Mutations in a minibinder against a Hymenobacter lipocalin-like protein

The starting design is a 63-residue helical minibinder that rests its second and third helices against a loop-rich surface of a lipocalin-like domain-containing protein from Hymenobacter.

Target sequence: MRTLLLTVLATGLLAACTPTAPDVSPEKTGTPPADDARLFGRMWLNSHESRPNETPTYRPENYTWTTPPQRYNMPIEGGDGFRLDADGKGAYIAPGIGTGPTTHPITWQRAEPGKSVFRLHVTDNSRPDMQLEVVSVDADRLTARYLP

Starting design: DDELERLKRMMQEVEQNPDLDSSERQYLDEMKYIYRRNYLEGEGPFTDRQKAVFFAFLEALRQ

The predicted pose of the binder on its target:
Amino acid sequence: MRTLLLTVLATGLLAACTPTAPDVSPEKTGTPPADDARLFGRMWLNSHESRPNETPTYRPENYTWTTPPQRYNMPIEGGDGFRLDADGKGAYIAPGIGTGPTTHPITWQRAEPGKSVFRLHVTDNSRPDMQLEVVSVDADRLTARYLP
Amino acid sequence: DDELERLKRMMQEVEQNPDLDSSERQYLDEMKYIYRRNYLEGEGPFTDRQKAVFFAFLEALRQ
Repeated sequence: MRTLLLTVLATGLLAACTPTAPDVSPEKTGTPPADDARLFGRMWLNSHESRPNETPTYRPENYTWTTPPQRYNMPIEGGDGFRLDADGKGAYIAPGIGTGPTTHPITWQRAEPGKSVFRLHVTDNSRPDMQLEVVSVDADRLTARYLP
Repeated sequence: DDELERLKRMMQEVEQNPDLDSSERQYLDEMKYIYRRNYLEGEGPFTDRQKAVFFAFLEALRQ
């Protein structure tokens, strides 16, 4: 359905989102771009299709491969992953090393407003806090790395 | 000849490698966590299979 392209034509509907503040608040005009809609709510799994020393590539867990990718630096048991939910919750998948990977609940917050660096807290306390930098987001491809 | 002490020293040596990429560092951090929780703290098993996987991974990263 091409309704999304017609959403650009429906700019008047955006004015209905704030019934008590007709002059739009800065946060509503500063709503993150479509990248957040692609990023949030999906489980992203390390595909190992990036070369060594490149930013890791992640694919959604339901990604359908048309051609098997060239894989680099493949983990022995399985790769890491993450999901960031818009409500500040999510999941971290610890890579499998001699066992299968494990999934852990997280909370997260942006390290800085308007930046795609996220502080992750593993709420079962099984792992220390982490910082995840999301470098790019497309429909079925994301690049990201954990910061030192 | 303490195999586990050798493992600990290999993890420390690999950690100092400036050429580790993000995934390799994340895997090293997970290995250090497993070593601490399962061996040092006794919070789970640290099997011969896991030790063999640790050694193989660390040896690949040393050189």

On the binder's second helix, Ser22 and Gln26 meet target Tyr146, Tyr27 lies against target Pro75, Pro95 and Ile97, and Glu30 forms a salt bridge with target Arg127. On the third, Arg49 pairs with target Glu77, while Gln50, Val53, Phe54 and Phe57 together cover target Ile76 and Ile97 to Thr99. All structures and binding effects are computed rather than measured, with a model scoring each interface. Each mutant is built from and compared with the working design, the best up to that point.

The first mutant combines Asp21→Ile, in the loop before the second helix, with Glu24→Gly and Gln26→Asn within it. Asp21 grazes target Pro52 and Asn53, Glu24 grazes target Asn73, and Gln26 hydrogen-bonds to target Asp80 and Tyr92. The mutant ranks worse, and the model cannot place it reliably. The shorter asparagine may miss glutamine's partners, and glycine may loosen the helix, but the effects cannot be separated.

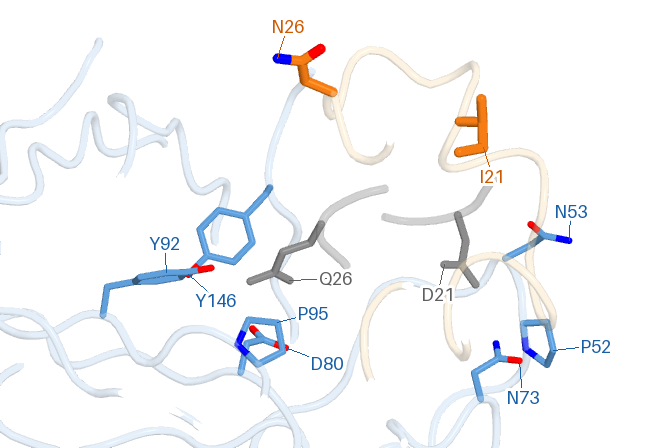
Gln26→Asn and Asp21→Ile overlaid on the earlier pose near target Asn53, Asp80 and Tyr92, with old side chains gray, new ones orange and target residues blue. These views use one predicted model apiece and draw its polar contacts as dashes; a bond that most other predictions lack is treated as absent in the text.

Ser22→Thr, Glu30→Ala and Gln50→Arg alter both contacting helices. Ser22 hydrogen-bonds to the backbone of target Tyr146, Glu30 pairs with target Arg127, and Gln50 rests on target Gly98 and Thr99. This combination is inferior by the score, and its position is uncertain. Alanine cannot form the salt bridge, which is one plausible cost.

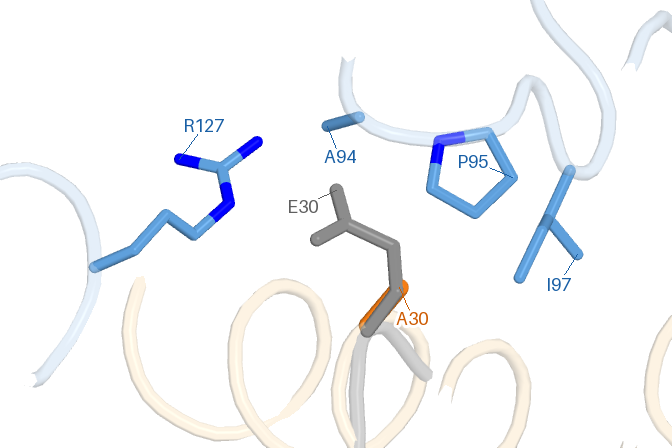
Glu30→Ala overlaid on the earlier pose beside target Pro95, Ile97 and Arg127.

Gly44→Ile changes a binder loop residue that has no lasting contact with the target. The modelled interface deteriorates, and no dependable binding mode emerges. Contacts do not explain this, though the loop may need a backbone shape that glycine adopts more easily than isoleucine.

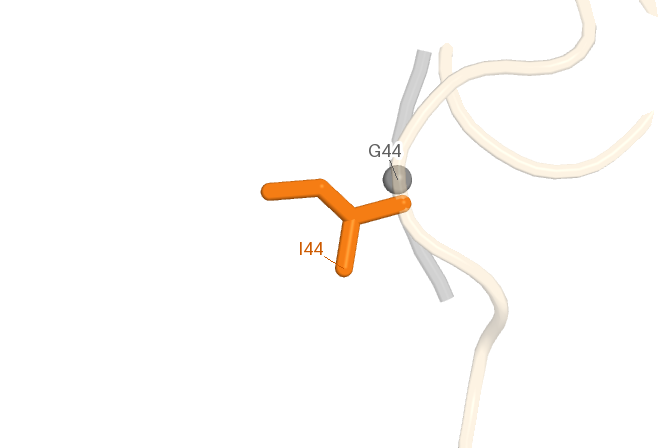
Gly44→Ile overlaid on the earlier pose, with no target residue close enough to draw.

Met31→Ile replaces a second-helix side chain that leans on target Ile97. The mutation is predicted to destabilize the complex, leaving its arrangement unresolved. Both residues are hydrophobic, so shape may matter: methionine is long and flexible, whereas isoleucine branches close to the backbone and suits a helix less well.

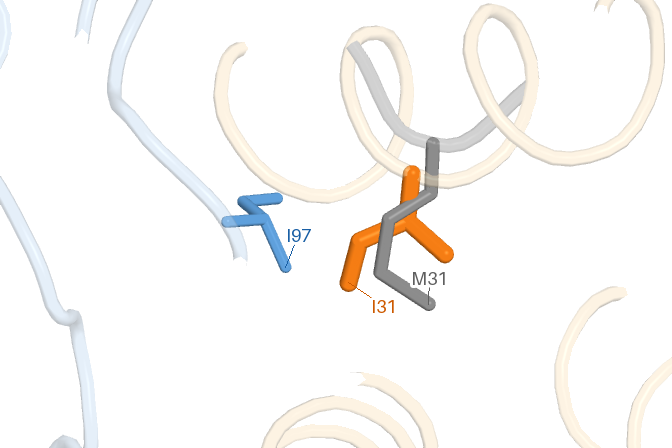
Met31→Ile beside target Ile97.

Ser23→Thr adds a methyl group early in the second helix, where serine only brushes target Asn46 and Pro56. The mutant ranks far better and becomes the working design. Thr23 hydrogen-bonds to target Asn46, and binder Tyr27 gains a hydrogen bond to the backbone of target Asp80. The methyl group probably holds the hydroxyl in a useful orientation and helps seat this end of the helix.

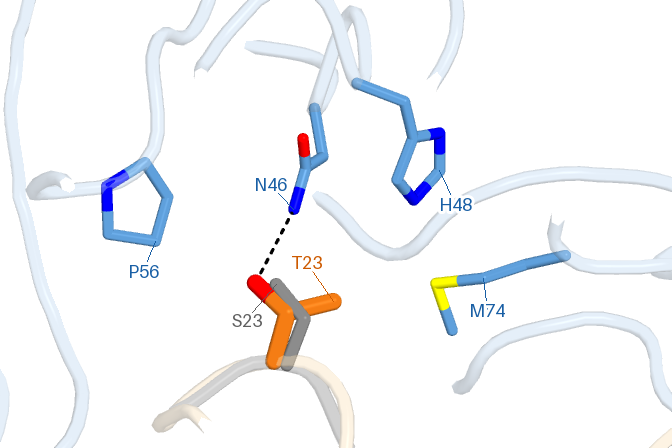
Ser23→Thr among target Asn46, His48, Pro56 and Met74.

Asp2→Pro is paired with Tyr27→Arg. Asp2, in the first helix, stays clear of the target, while Tyr27 now hydrogen-bonds to target His48 and Asp80 and touches target Met74, Ile76 and Pro95. The pair is far inferior by the score. The binder shifts to another pose, in which neither new residue keeps a contact. Losing the tyrosine's bonds may matter in this setting, but the proline's share is unknown.

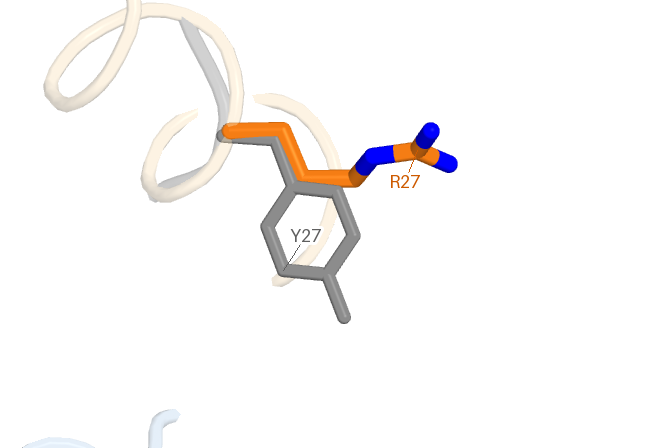
Tyr27→Arg with the old binder overlaid on the new pose and no target residue close enough to draw.

Another mutant carries Asp21→Phe, Tyr27→Trp and Ala56→Gly. Asp21 now hydrogen-bonds to the backbone of target Asn53, Tyr27 bonds to target His48 and Asp80, and third-helix Ala56 touches target Pro75. The modelled interface deteriorates sharply, with no trustworthy placement. Phenylalanine has no side-chain hydrogen-bonding group, tryptophan may be too broad for the site, and glycine can weaken a helix; any of these could contribute.

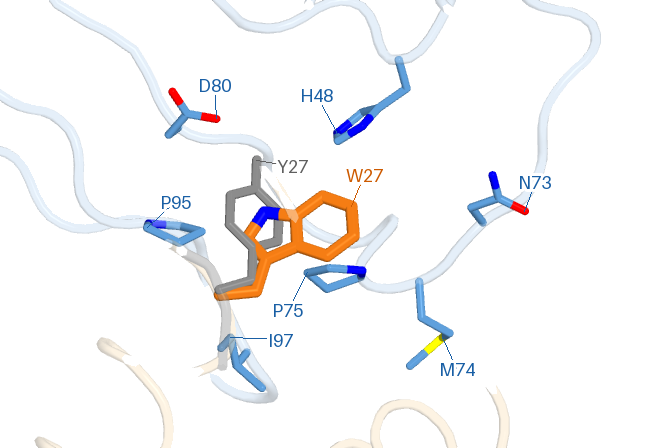
Tyr27→Trp near target His48, Pro75, Asp80 and Pro95.

Gln26→Leu comes with Phe46→Leu in a binder loop and Leu61→Phe at the end of the third helix. Only Gln26 has steady contacts, bonding to target Asp80 and Tyr92 and lying against target Tyr146. The mutant is superior by the score, and all three mutations are carried forward. Leu26 gives up the hydrogen bonds but stays against target Asp80 and Tyr146, Leu46 makes no steady contact, and Phe61 grazes target Asn73. A nonpolar side chain beside the tyrosine ring is a plausible benefit, although it is not tested alone.

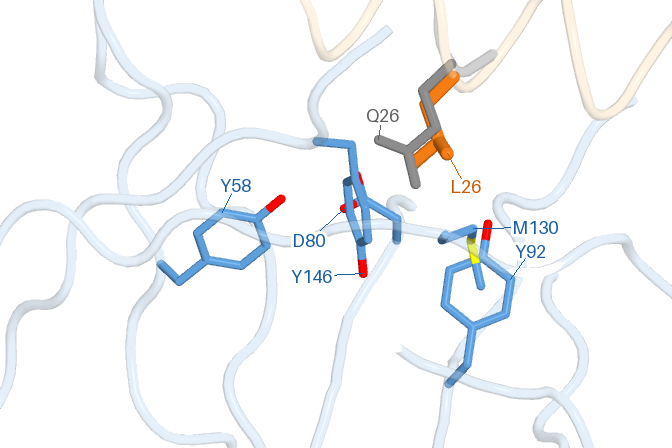
Gln26→Leu among target Tyr58, Asp80, Tyr92, Met130 and Tyr146.

Met10→Arg, Asp21→Ser and Leu26→Ala follow. First-helix Met10 does not engage the target, Asp21 bonds to the backbone of target Asn53, and Leu26 lies against target Asp80 and Tyr146. This mutant ranks much worse, and the model finds no convincing way to dock it. Alanine may leave a gap where leucine sat, serine may miss the backbone bond, and arginine could disturb the binder's own fold.

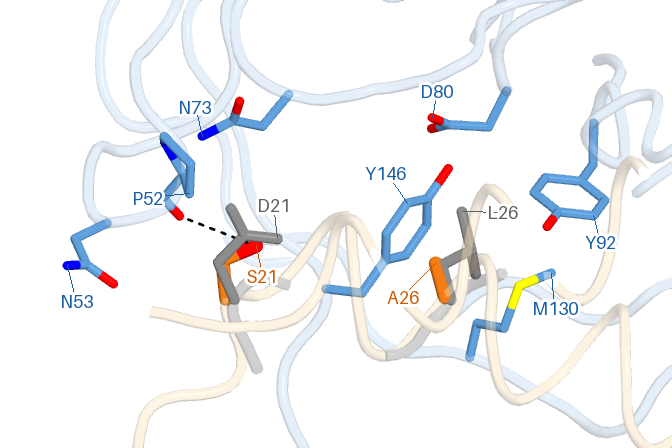
Asp21→Ser and Leu26→Ala near target Asn53, Asp80, Tyr92 and Tyr146.

Ile34→Leu rearranges a second-helix side chain that just reaches target Ile97. The score is essentially unchanged, so Ile34 stays. Leu34 sits more fully against target Ile97, binder Ser22 regains contact with target Pro56 and Tyr146, and binder Arg49 settles against target Gly98. These extra contacts bring no clear predicted benefit.

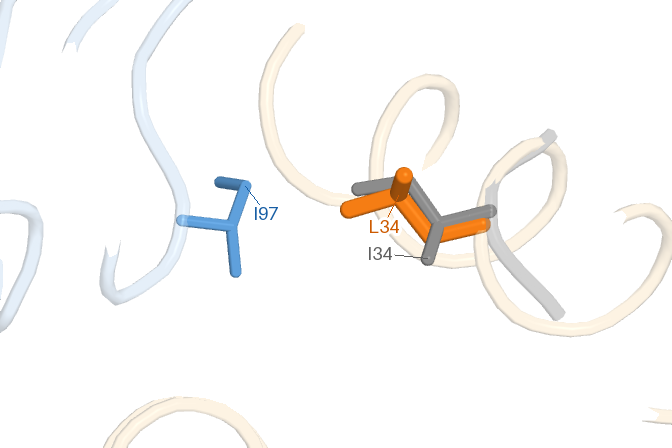
Ile34→Leu beside target Ile97.

Phe61→Ser removes the binder ring that grazes target Asn73. The mutant ranks about level with the working design and is not adopted. Ser61 has no steady contact, which suggests that the ring contributes little and that the earlier three-mutation gain came from position 26 or 46.

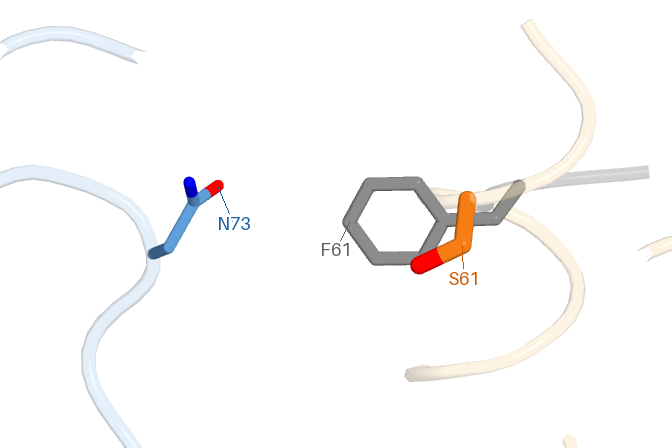
Phe61→Ser near target Asn73.

Tyr27→Arg is now combined with Phe54→Met. Here Tyr27 hydrogen-bonds to target His48 and touches target Gly79, Asp80 and Pro95, while third-helix Phe54 rests on target Ile97. The modelled interface improves, and both mutations enter the working design. Arg27 lies along target Pro75 and Pro95, and Met54 keeps the contact with target Ile97. Binder Ser22 again engages target Pro56 and Tyr146, and binder Arg49 target Gly98. Arginine's long aliphatic stem may suit the proline rings, and flexible methionine may fit the isoleucine better. The contrast with the earlier Arg27 mutant could reflect either the companion mutation or the intervening changes, including Leu26 next door.

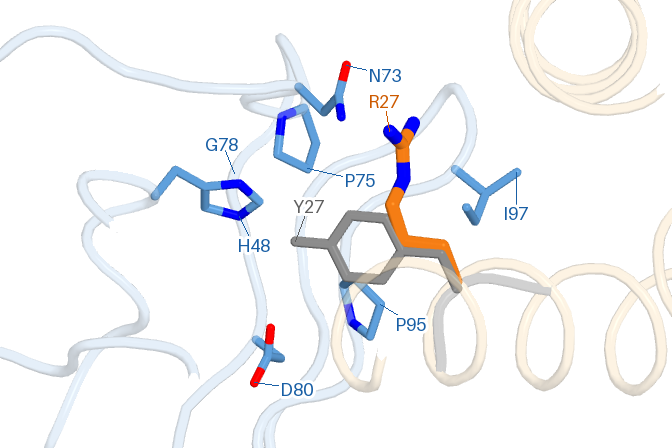
Tyr27→Arg near target His48, Pro75, Asp80 and Pro95.

Leu20→Asn puts a polar residue in the loop before the second helix, where leucine lightly touches target Asn53. The mutation is predicted to destabilize the complex severely. The binder takes a different pose, and Asn20 has no lasting contact. So faint an original contact hardly explains the result; leucine may instead anchor the loop against the binder's own core.

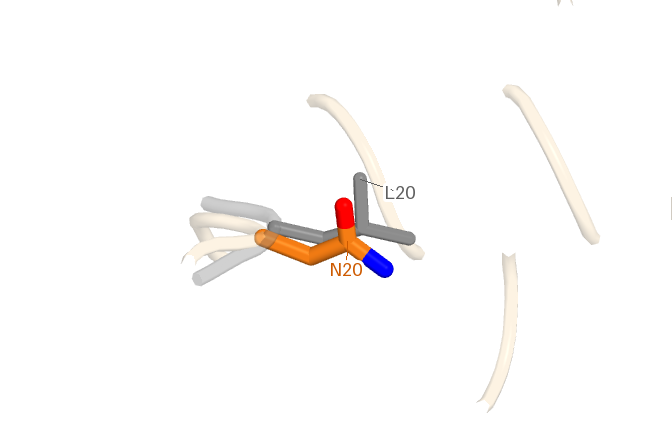
Leu20→Asn with the old binder overlaid on the new pose and no target residue close enough to draw.

Asp21→Glu, Thr23→Ala and Tyr33→Phe are made together. Asp21 bonds to the backbone of target Asn53, Thr23 bonds to target Asn46, and second-helix Tyr33 lies against target Ser126 and Arg127. The mutant ranks worse. Glu21 touches target Pro52 and Asn53 without the hydrogen bond, Ala23 only skims target Asn46 and nearby residues, and Phe33 keeps the tyrosine's contacts. Binder Arg25 gains a bond to the backbone of target Tyr146, while binder Glu30 loses contact with target Pro95. The lost bonds at positions 21 and 23 are the likeliest cause.

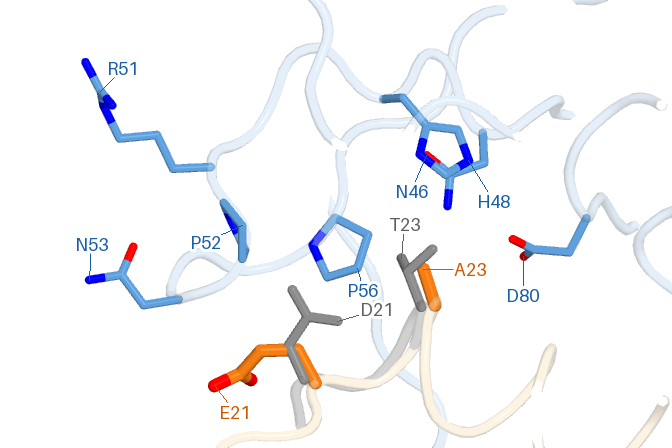
Thr23→Ala and Asp21→Glu near target Asn46, His48, Pro52 and Asn53.

Asn38→Ala changes a second-helix residue with no steady partner on the target. The ranking hardly moves, and Asn38 is retained. Alanine makes no steady contact either, consistent with a position outside the interface.

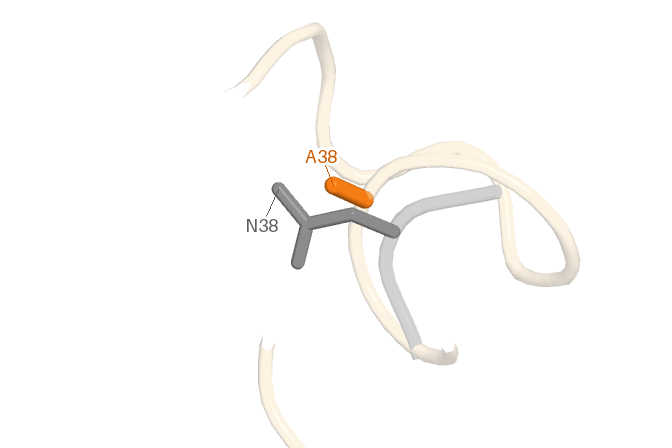
Asn38→Ala, with no target residue close enough to draw.

Leu26→Gln restores the starting residue alongside Tyr33→Phe and Asp48→Glu. Leu26 now nestles among target Asp80, Tyr92, Pro95 and Tyr146, Tyr33 meets target Ser126 and Arg127, and third-helix Asp48 stays off the target. The mutant is markedly inferior by the score and cannot be positioned with confidence. Phe33 kept its contacts in an earlier mutant, so losing leucine's nonpolar fit is the leading explanation, though the other mutations are not excluded.

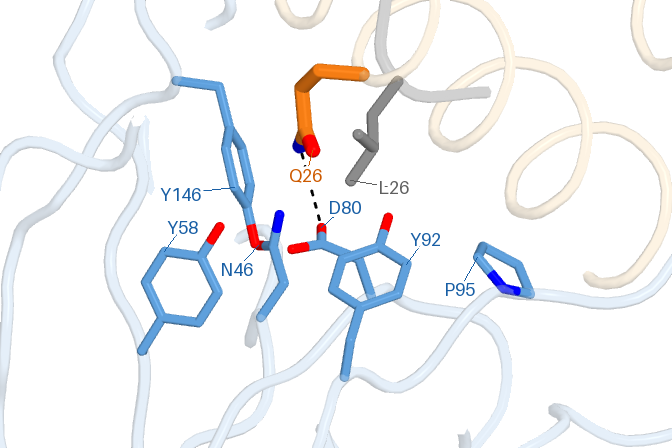
Leu26→Gln among target Asp80, Tyr92, Pro95 and Tyr146.

The best design overall carries Ser23→Thr, Gln26→Leu, Tyr27→Arg, Phe46→Leu, Phe54→Met and Leu61→Phe. It ranks far better than the start, and its interface is predicted with confidence.

Final design: DDELERLKRMMQEVEQNPDLDSTERLRLDEMKYIYRRNYLEGEGPLTDRQKAVMFAFLEAFRQ

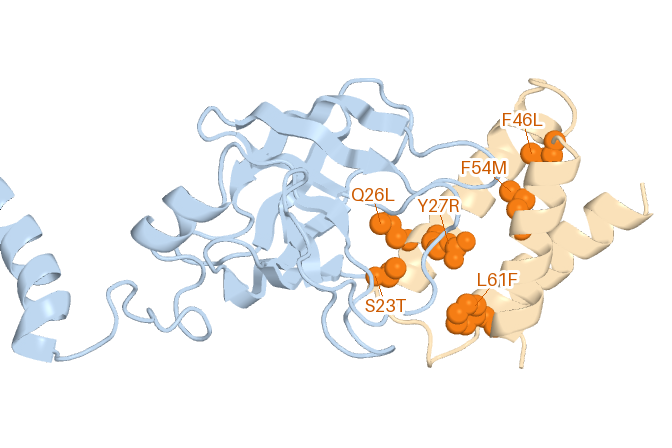
The final complex, with the target pale blue, the binder pale orange and side chains that differ from the start as orange spheres.

The predictions favor a binder with short polar side chains at the start of its second helix: Asp21 and Ser22 for the backbone of target Asn53 and Tyr146, and Thr23 for target Asn46. Threonine at 23 is the only gain traced to a single mutation. Further along, they favor leucine at 26 against target Tyr92 and Tyr146, and a long side chain at 27 over target Pro75 and Pro95, where arginine's value depends on its companions. Target Ile97 is covered by the binder's nonpolar Met31, Ile34, Val53 and Met54, with Gln50 alongside on target Gly98 and Thr99. Binder Glu30 and Arg49 complement the charges of target Arg127 and Glu77, and the Tyr33 ring also meets target Arg127, although these roles are not tested singly.

The predictions argue against isoleucine at binder positions 31 and 44 and asparagine at 20, so even loop residues with little target contact deserve care. Less certainly, since these changes come in groups, they disfavor replacing Asp21, removing the hydroxyl at 23, or using a small or polar residue at 26. Leucine at 34, alanine at 38 and serine at 61 are tolerated without a predicted gain.